Researcher: Which surface does this antibody Fv cover on its target, a DUF3263 domain-containing protein from Williamsia?

Target: MATSDTSAPVVSAAAVLAFGRRWSAYGGGPAEDIMVEFGWTSDRFFTELLQLLSTHPPGDLPAPVVASMIEVCRRRIWMGQ

Starting design: VH: QVQLVQSGAEVKKPGSSVKVSCKASGGTYSSYVISWVRQAPGQGLEWMGWINIKKGKKNYAQKFQGRVIITADESSNTAYMELNSLKSEDTAVYYCAKIERLDDPLIRGLEVEVIGIWGQGTMVTVSS VL: DIVLTQTPLSLPVSLGDQASISCRSSQSLSDGNPFNYLHWYLQKPGQSPKLLIYKTSNRFSGVPDRFSGSGSGTDFTLKISRVEAEDLGVYFCSQADSKVRYTFGAGTKLELK

This is the structural model for those sequences.
Amino acid sequence: MATSDTSAPVVSAAAVLAFGRRWSAYGGGPAEDIMVEFGWTSDRFFTELLQLLSTHPPGDLPAPVVASMIEVCRRRIWMGQ
Amino acid sequence: QVQLVQSGAEVKKPGSSVKVSCKASGGTYSSYVISWVRQAPGQGLEWMGWINIKKGKKNYAQKFQGRVIITADESSNTAYMELNSLKSEDTAVYYCAKIERLDDPLIRGLEVEVIGIWGQGTMVTVSS
Amino acid sequence: DIVLTQTPLSLPVSLGDQASISCRSSQSLSDGNPFNYLHWYLQKPGQSPKLLIYKTSNRFSGVPDRFSGSGSGTDFTLKISRVEAEDLGVYFCSQADSKVRYTFGAGTKLELK
């Protein structure tokens, strides 16, 4: 009998950060684009991005940009829309 | 279409409390973020706070911190606003309203969250 | 907190007039903050407020094209090209800051001369 194959694409921290950088000025990006690119809900994406920014912020991002991205993550997680 | 239906008018004595309900129905099954705004007679609009019904996250206006308690019951999709230690200046119409996430019609992905659909209002009269 | 100052507070008009309502913010809006935009509401007599214009210039669903919004930074304007009886009421501008705290202008009453 055939078994279902439910493997998910491999998601890199770099891809998550790049999406976040691209969309931060626009409120973080559309949920459907996140699902297409990462296979994640908005909640999961912004939780993962927030964790990355909080623990291993990329060295090439100025601190005010990192702070702005964190603020977007928190809003998207807490507003839940 | 989303509808917000509020509880009926209340008359209260100074020093007491009032609890206004706001039942959300229609629209998607996604979570609702409900904002509370009041309007004293002949006056402008004054934001009080909001709650995400599903997640329980809330935020209060500084003016009302310590006097307002905003809660929700996810199972009935209802938000509540309780205002304590009432004074005559708390006489107002209390509105609930849904925060909407709206697209820019020209620029996809440029979205904003804005207070959108409003309930009918609940008159609360505080008289000595 | 961001203070929104509306002018005028009362705007007497004749039907068919153009009308212009100003809202000035105490701080620049939309400067790198994707949440901090200016919106407009209309409250008709005896009714709840209704969203009219969001994000400076976008008409909400069902709003006639005689309404237009413009502005940037601290200065914003709502215009009505030809006032109709159904446009009478109180107009409020509004914004939310980065912590999702809302403020409203004091309102502009659009009324018949």

Modeller: It covers the target's last helix and tail, around Arg75, Trp78 and Met79, and a neighbouring helix and loop around Tyr26. Structures and binding outcomes here all come from computation, not measurement. Numbering is sequential along each chain; binder residues are marked VH or VL, and unmarked ones are the target's.

Researcher: The starting design is our template. VH Arg101 lies against Gln81 and the like-charged Arg76, and VH Glu111 grazes Tyr26. Does VH R101Y/E111P improve binding?

Modeller: No, predicted binding is worse. No reliable pose emerges, so there are no contacts to interpret, and neither change can be singled out.

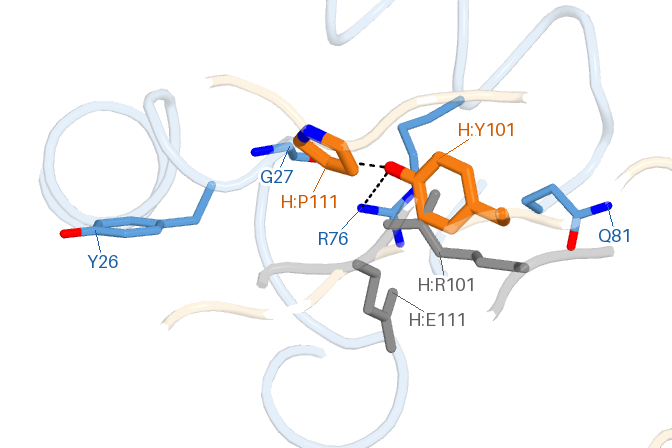
VH R101Y/E111P near Tyr26, Arg76 and Gln81, with old side chains gray, new ones orange and target residues blue. Only one of the repeated predictions is pictured each time, with dashes for its possible hydrogen bonds; a bond that most other predictions lack is treated as absent in the text.

Researcher: VL Val100 rests on Arg75 and Met79. Is VL V100W tighter, looser or the same?

Modeller: Looser, by prediction, again without a dependable pose. Tryptophan may be too bulky here.

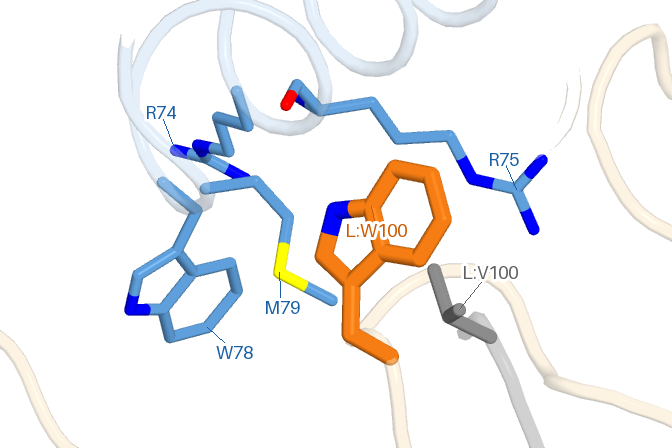
VL V100W with Arg75, Trp78 and Met79.

Researcher: VH Lys57 lies against Trp78. How does VH K57I affect recognition?

Modeller: Predicted recognition improves greatly, making this the template. Isoleucine keeps the Trp78 contact, and VH Asn52 gains a hydrogen bond to the Gly80 backbone. The aromatic ring probably favors a compact hydrophobic partner over a flexible, charged one.

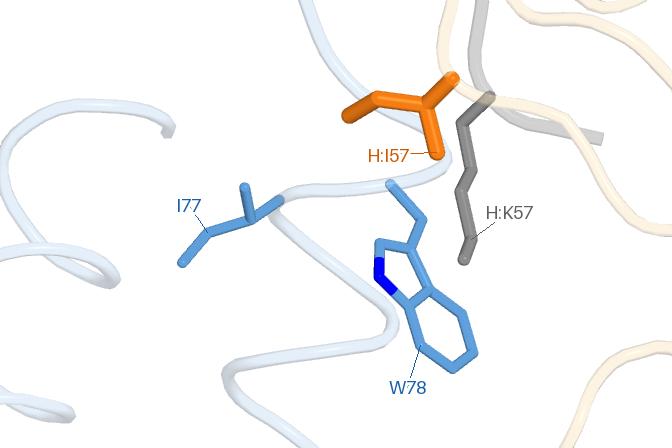
VH K57I with Ile77 and Trp78.

Researcher: VH Leu110 packs against Tyr26. How do you rate VH L110N?

Modeller: Neutral, most likely, so the template stays. Asparagine still meets Tyr26. VH Ile107 and VL Pro34 lose that ring, while VH Arg101 gains a hydrogen bond to the Gly27 backbone, so gains and losses may cancel.

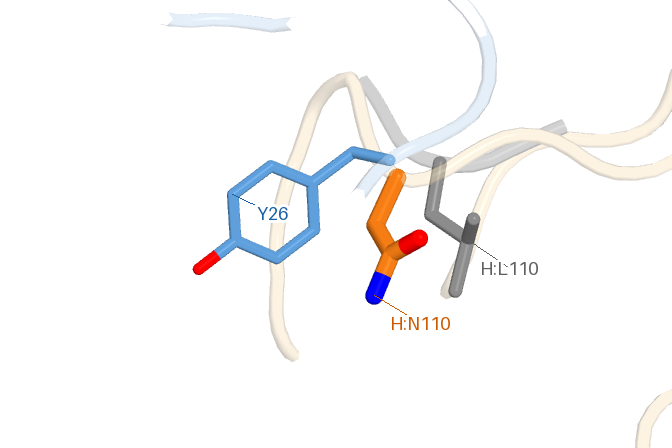
VH L110N with Tyr26.

Researcher: Back to VL Val100, on Arg75 and Met79. Could VL V100L boost affinity?

Modeller: Yes, it likely does, and it joins the template. Leucine touches the same pair, and VH Arg101 now reaches Met79 as VH Trp50 leaves it. A little extra hydrophobic reach seems to fit where tryptophan's bulk does not.

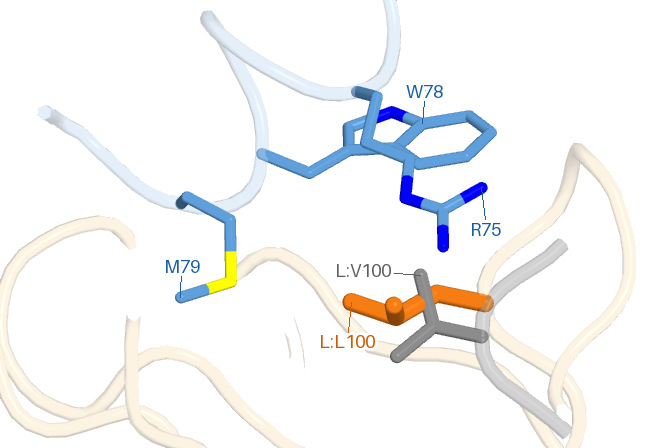
VL V100L with Arg75, Trp78 and Met79.

Researcher: VH Pro105, in CDR-H3, has no lasting target contact. Does VH P105G help binding?

Modeller: No, predicted binding drops. Glycine makes no lasting contact either, but the loop's contacts shift: VH Leu110 gains Trp23, Gly29 and Pro30, while VH Arg101 loses its packing on Arg76 and Gln81. Proline's rigidity may hold the loop in shape.

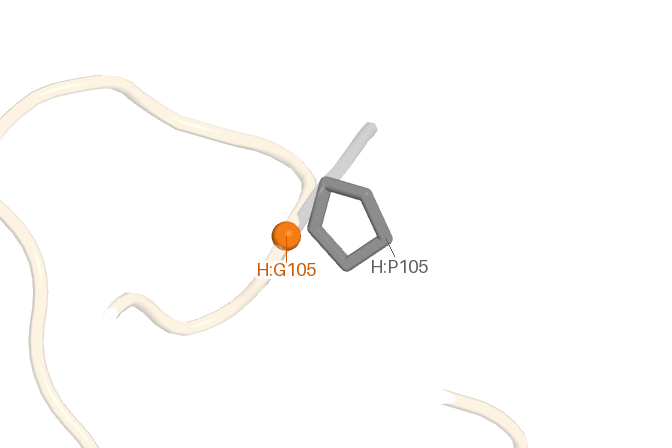
VH P105G, with no target residue close enough to draw.

Researcher: VH Glu111 only brushes Tyr26 and Arg76. What is the verdict on VH E111G?

Modeller: Much looser, as modelled. Glycine still brushes Tyr26, but VH Ile107 loses it, and VH Arg101 loses Met79 and Gln81. Removing a negative charge near Arg76 and loosening the backbone could both contribute.

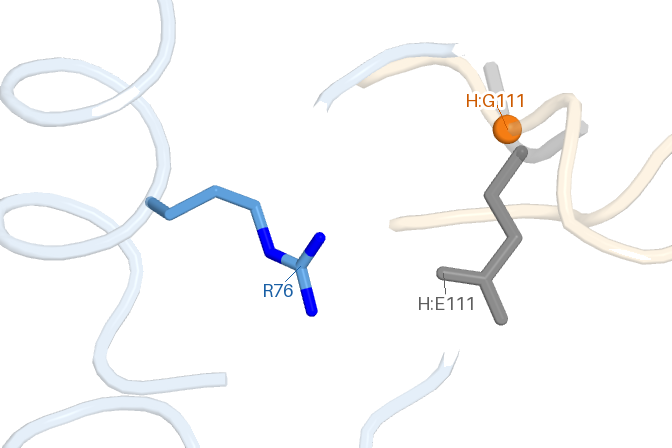
VH E111G with Arg76.

Researcher: VH Arg101 touches Met79, Gln81 and Arg76, despite the shared charge. What does VH R101N do to recognition?

Modeller: Predicted recognition suffers. Asparagine hardly reaches Met79 and gives up the other contacts. Arginine's long reach apparently outweighs the repulsion.

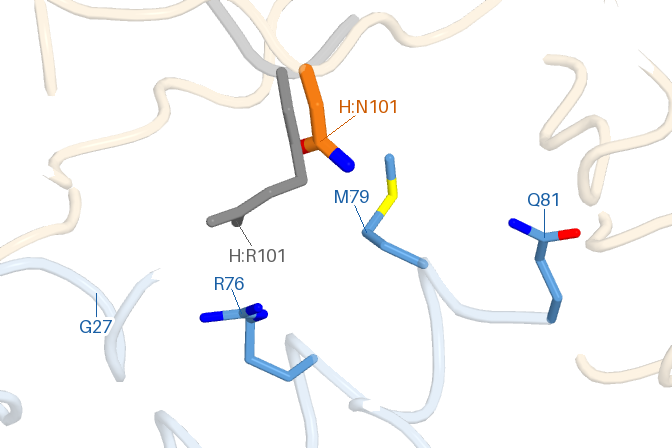
VH R101N with Arg76, Met79 and Gln81.

Researcher: And how does VH R101S rate, replacing that same arginine against Arg76, Met79 and Gln81?

Modeller: Harmful, most likely. Serine only skims Met79, and a new salt bridge from VL Lys99 to Glu71 does not rescue the design. This again suggests that length matters.

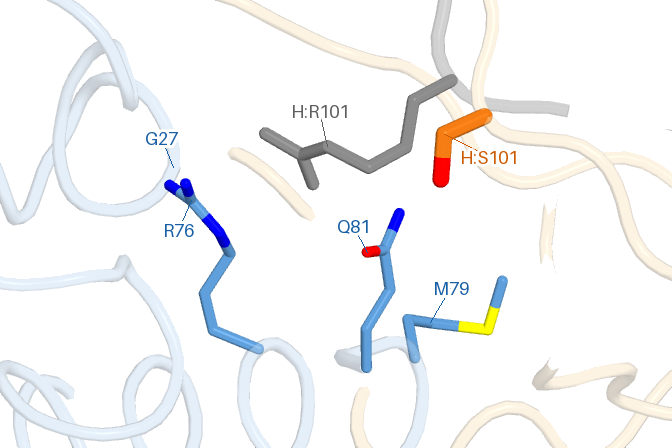
VH R101S with Arg76, Met79 and Gln81.

Researcher: VL Tyr37 just grazes Ala25. Could VL Y37I raise affinity?

Modeller: No, binding likely stays level, and the template stands. Isoleucine has no steady contact, suggesting a peripheral position. VH Glu111 gains a backbone hydrogen bond with Tyr26 and VL Lys99 pairs with Glu71, without evident benefit.

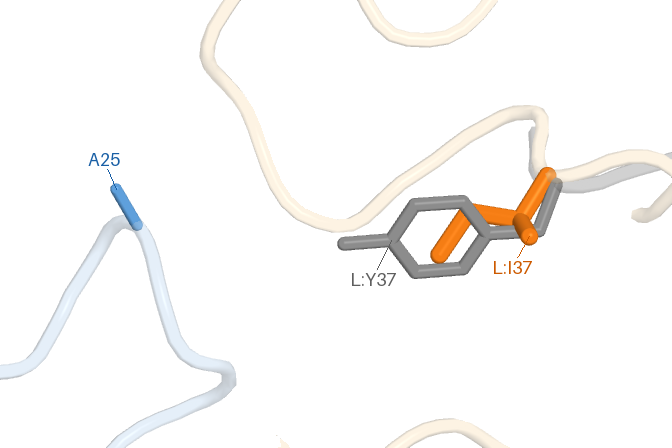
VL Y37I with Ala25.

Researcher: VH Val33 sits against Met79. Does VH V33T strengthen binding?

Modeller: No, predicted binding is far worse. Threonine still touches Met79, while VH Arg101 loses packing on Arg76 and Gln81. The shape hardly differs from valine's, so the likely cost is placing a hydroxyl in a hydrophobic contact.

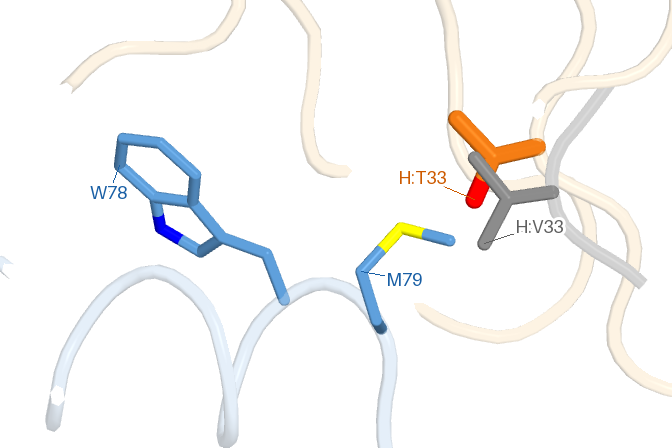
VH V33T with Trp78 and Met79.

Researcher: VH Leu106 has no steady contact, and VH Leu110 lies on Tyr26. Your verdict on VH L106D/L110M?

Modeller: Tighter, by prediction, and both enter the template. Methionine stays on Tyr26, and aspartate makes no steady contact. VH Glu111 gains a backbone hydrogen bond with Tyr26 and a salt bridge to Arg76, and VL Asn33 bonds to Ser68. The loop may sit better, but neither change can take the credit alone.

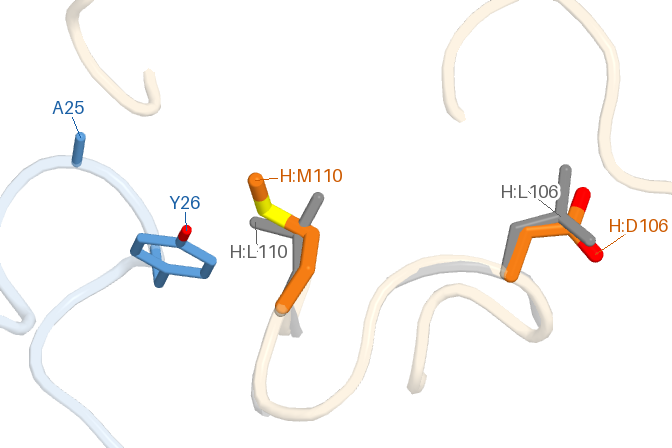
VH L106D/L110M with Ala25 and Tyr26.

Researcher: VH Asn52 hydrogen-bonds to the Trp78 backbone, and VH Ile99 presses on Met79. How does recognition respond to VH N52D/I99T?

Modeller: It suffers badly in the prediction. The pose shifts, aspartate scarcely meets Trp78 and threonine leaves Met79. VH Val33 also loses Met79, and VH Lys55 loses Asp43 and Ile77. Losing a hydrogen-bond donor or hydrophobic bulk could each be responsible.

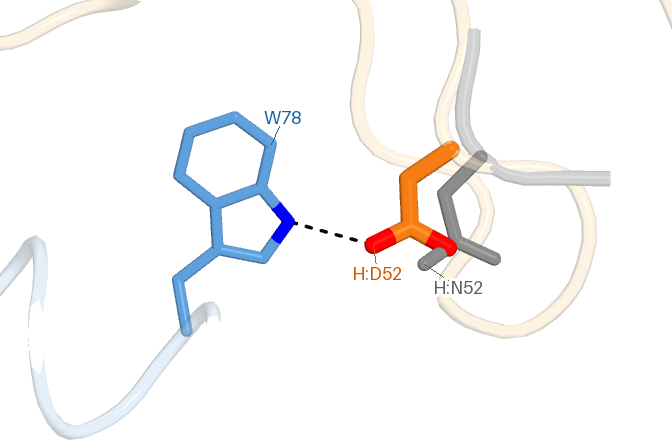
VH N52D with Trp78, the old binder laid onto the new pose.

Researcher: VL Leu100 covers Arg75 and Met79. How would you rate VL L100N?

Modeller: Harmful, most likely. Asparagine keeps Met79 but loses Arg75, and hydrogen bonds to Gln81 and Tyr26 vanish elsewhere. Though similar to leucine in size, it is probably too polar for this patch.

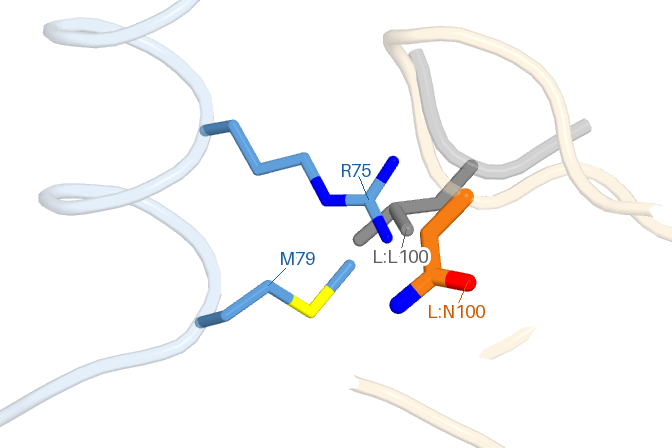
VL L100N with Arg75 and Met79.

Researcher: VH Lys55 forms a salt bridge with Asp43 and a hydrogen bond to the Ile77 backbone. Could VH K55E boost affinity?

Modeller: No, it likely reduces binding sharply. Both interactions disappear. Glutamate presumably repels Asp43, and it cannot donate a hydrogen bond to a backbone carbonyl.

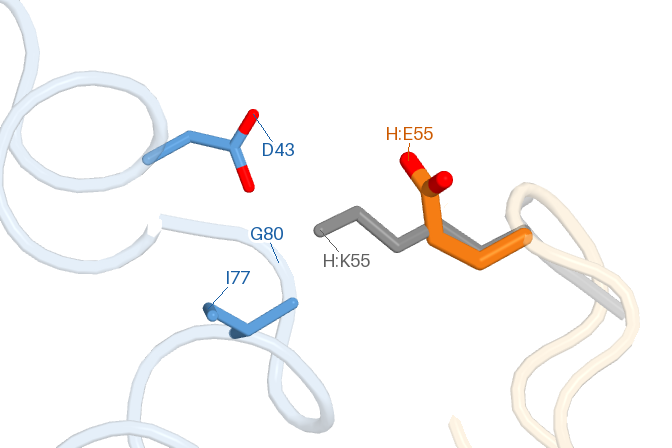
VH K55E with Asp43, Ile77 and Gly80.

Researcher: VH Gly109 lightly touches Trp23, Tyr26 and Pro30, and VL Leu100 rests on Arg75 and Met79. Does VH G109S with VL L100I bind better?

Modeller: No, it is predicted to bind far worse. Serine hydrogen-bonds to the Tyr26 and Gly29 backbones, and isoleucine adds Trp78, but VH Glu111 loses its bond to Tyr26 and VH Arg101 its bond to Gln81. The loop may need glycine, or isoleucine's branching may fit poorly; this step cannot separate them.

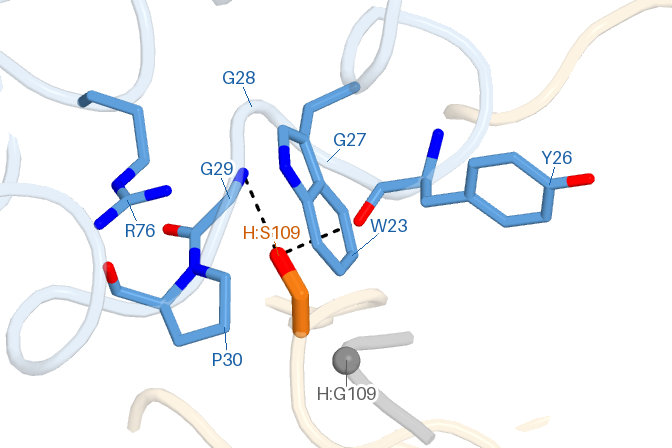
VH G109S with Trp23, Tyr26, Gly29 and Pro30.

Researcher: Which design comes out best overall?

Modeller: The one carrying VH K57I/L106D/L110M and VL V100L. It is predicted to bind far better than the start, with a confidently modelled interface.

Final design: VH: QVQLVQSGAEVKKPGSSVKVSCKASGGTYSSYVISWVRQAPGQGLEWMGWINIKKGIKNYAQKFQGRVIITADESSNTAYMELNSLKSEDTAVYYCAKIERLDDPDIRGMEVEVIGIWGQGTMVTVSS VL: DIVLTQTPLSLPVSLGDQASISCRSSQSLSDGNPFNYLHWYLQKPGQSPKLLIYKTSNRFSGVPDRFSGSGSGTDFTLKISRVEAEDLGVYFCSQADSKLRYTFGAGTKLELK

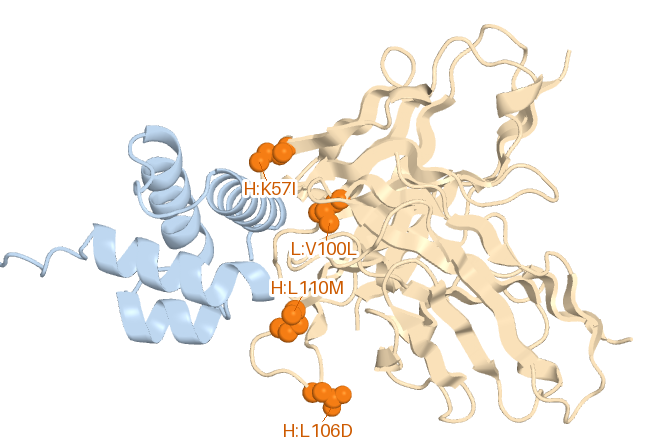
The whole final complex, target pale blue and binder pale orange, with side chains that differ from the start as orange spheres.

Researcher: So what does this target want from a binder?

Modeller: The predictions favor hydrophobic cover for Trp78 and Met79, from VH Val33, Ile57 and Ile99 and VL Leu100. Around that, they favor a positive VH Lys55 facing Asp43, a donor at VH 52 for the Trp78 backbone, a long VH Arg101 reaching Gln81, and acidic VH Glu111 and Glu113 facing Arg76 and Arg75, though Glu113 is never varied. VH 110, against Tyr26, and VL 37 look more tolerant.

They disfavor polar replacements at VH 33 or VL 100, tryptophan at VL 100, a negative charge facing Asp43, short side chains at VH 101, and glycine at VH 105 or 111, where CDR-H3 probably needs to hold its shape.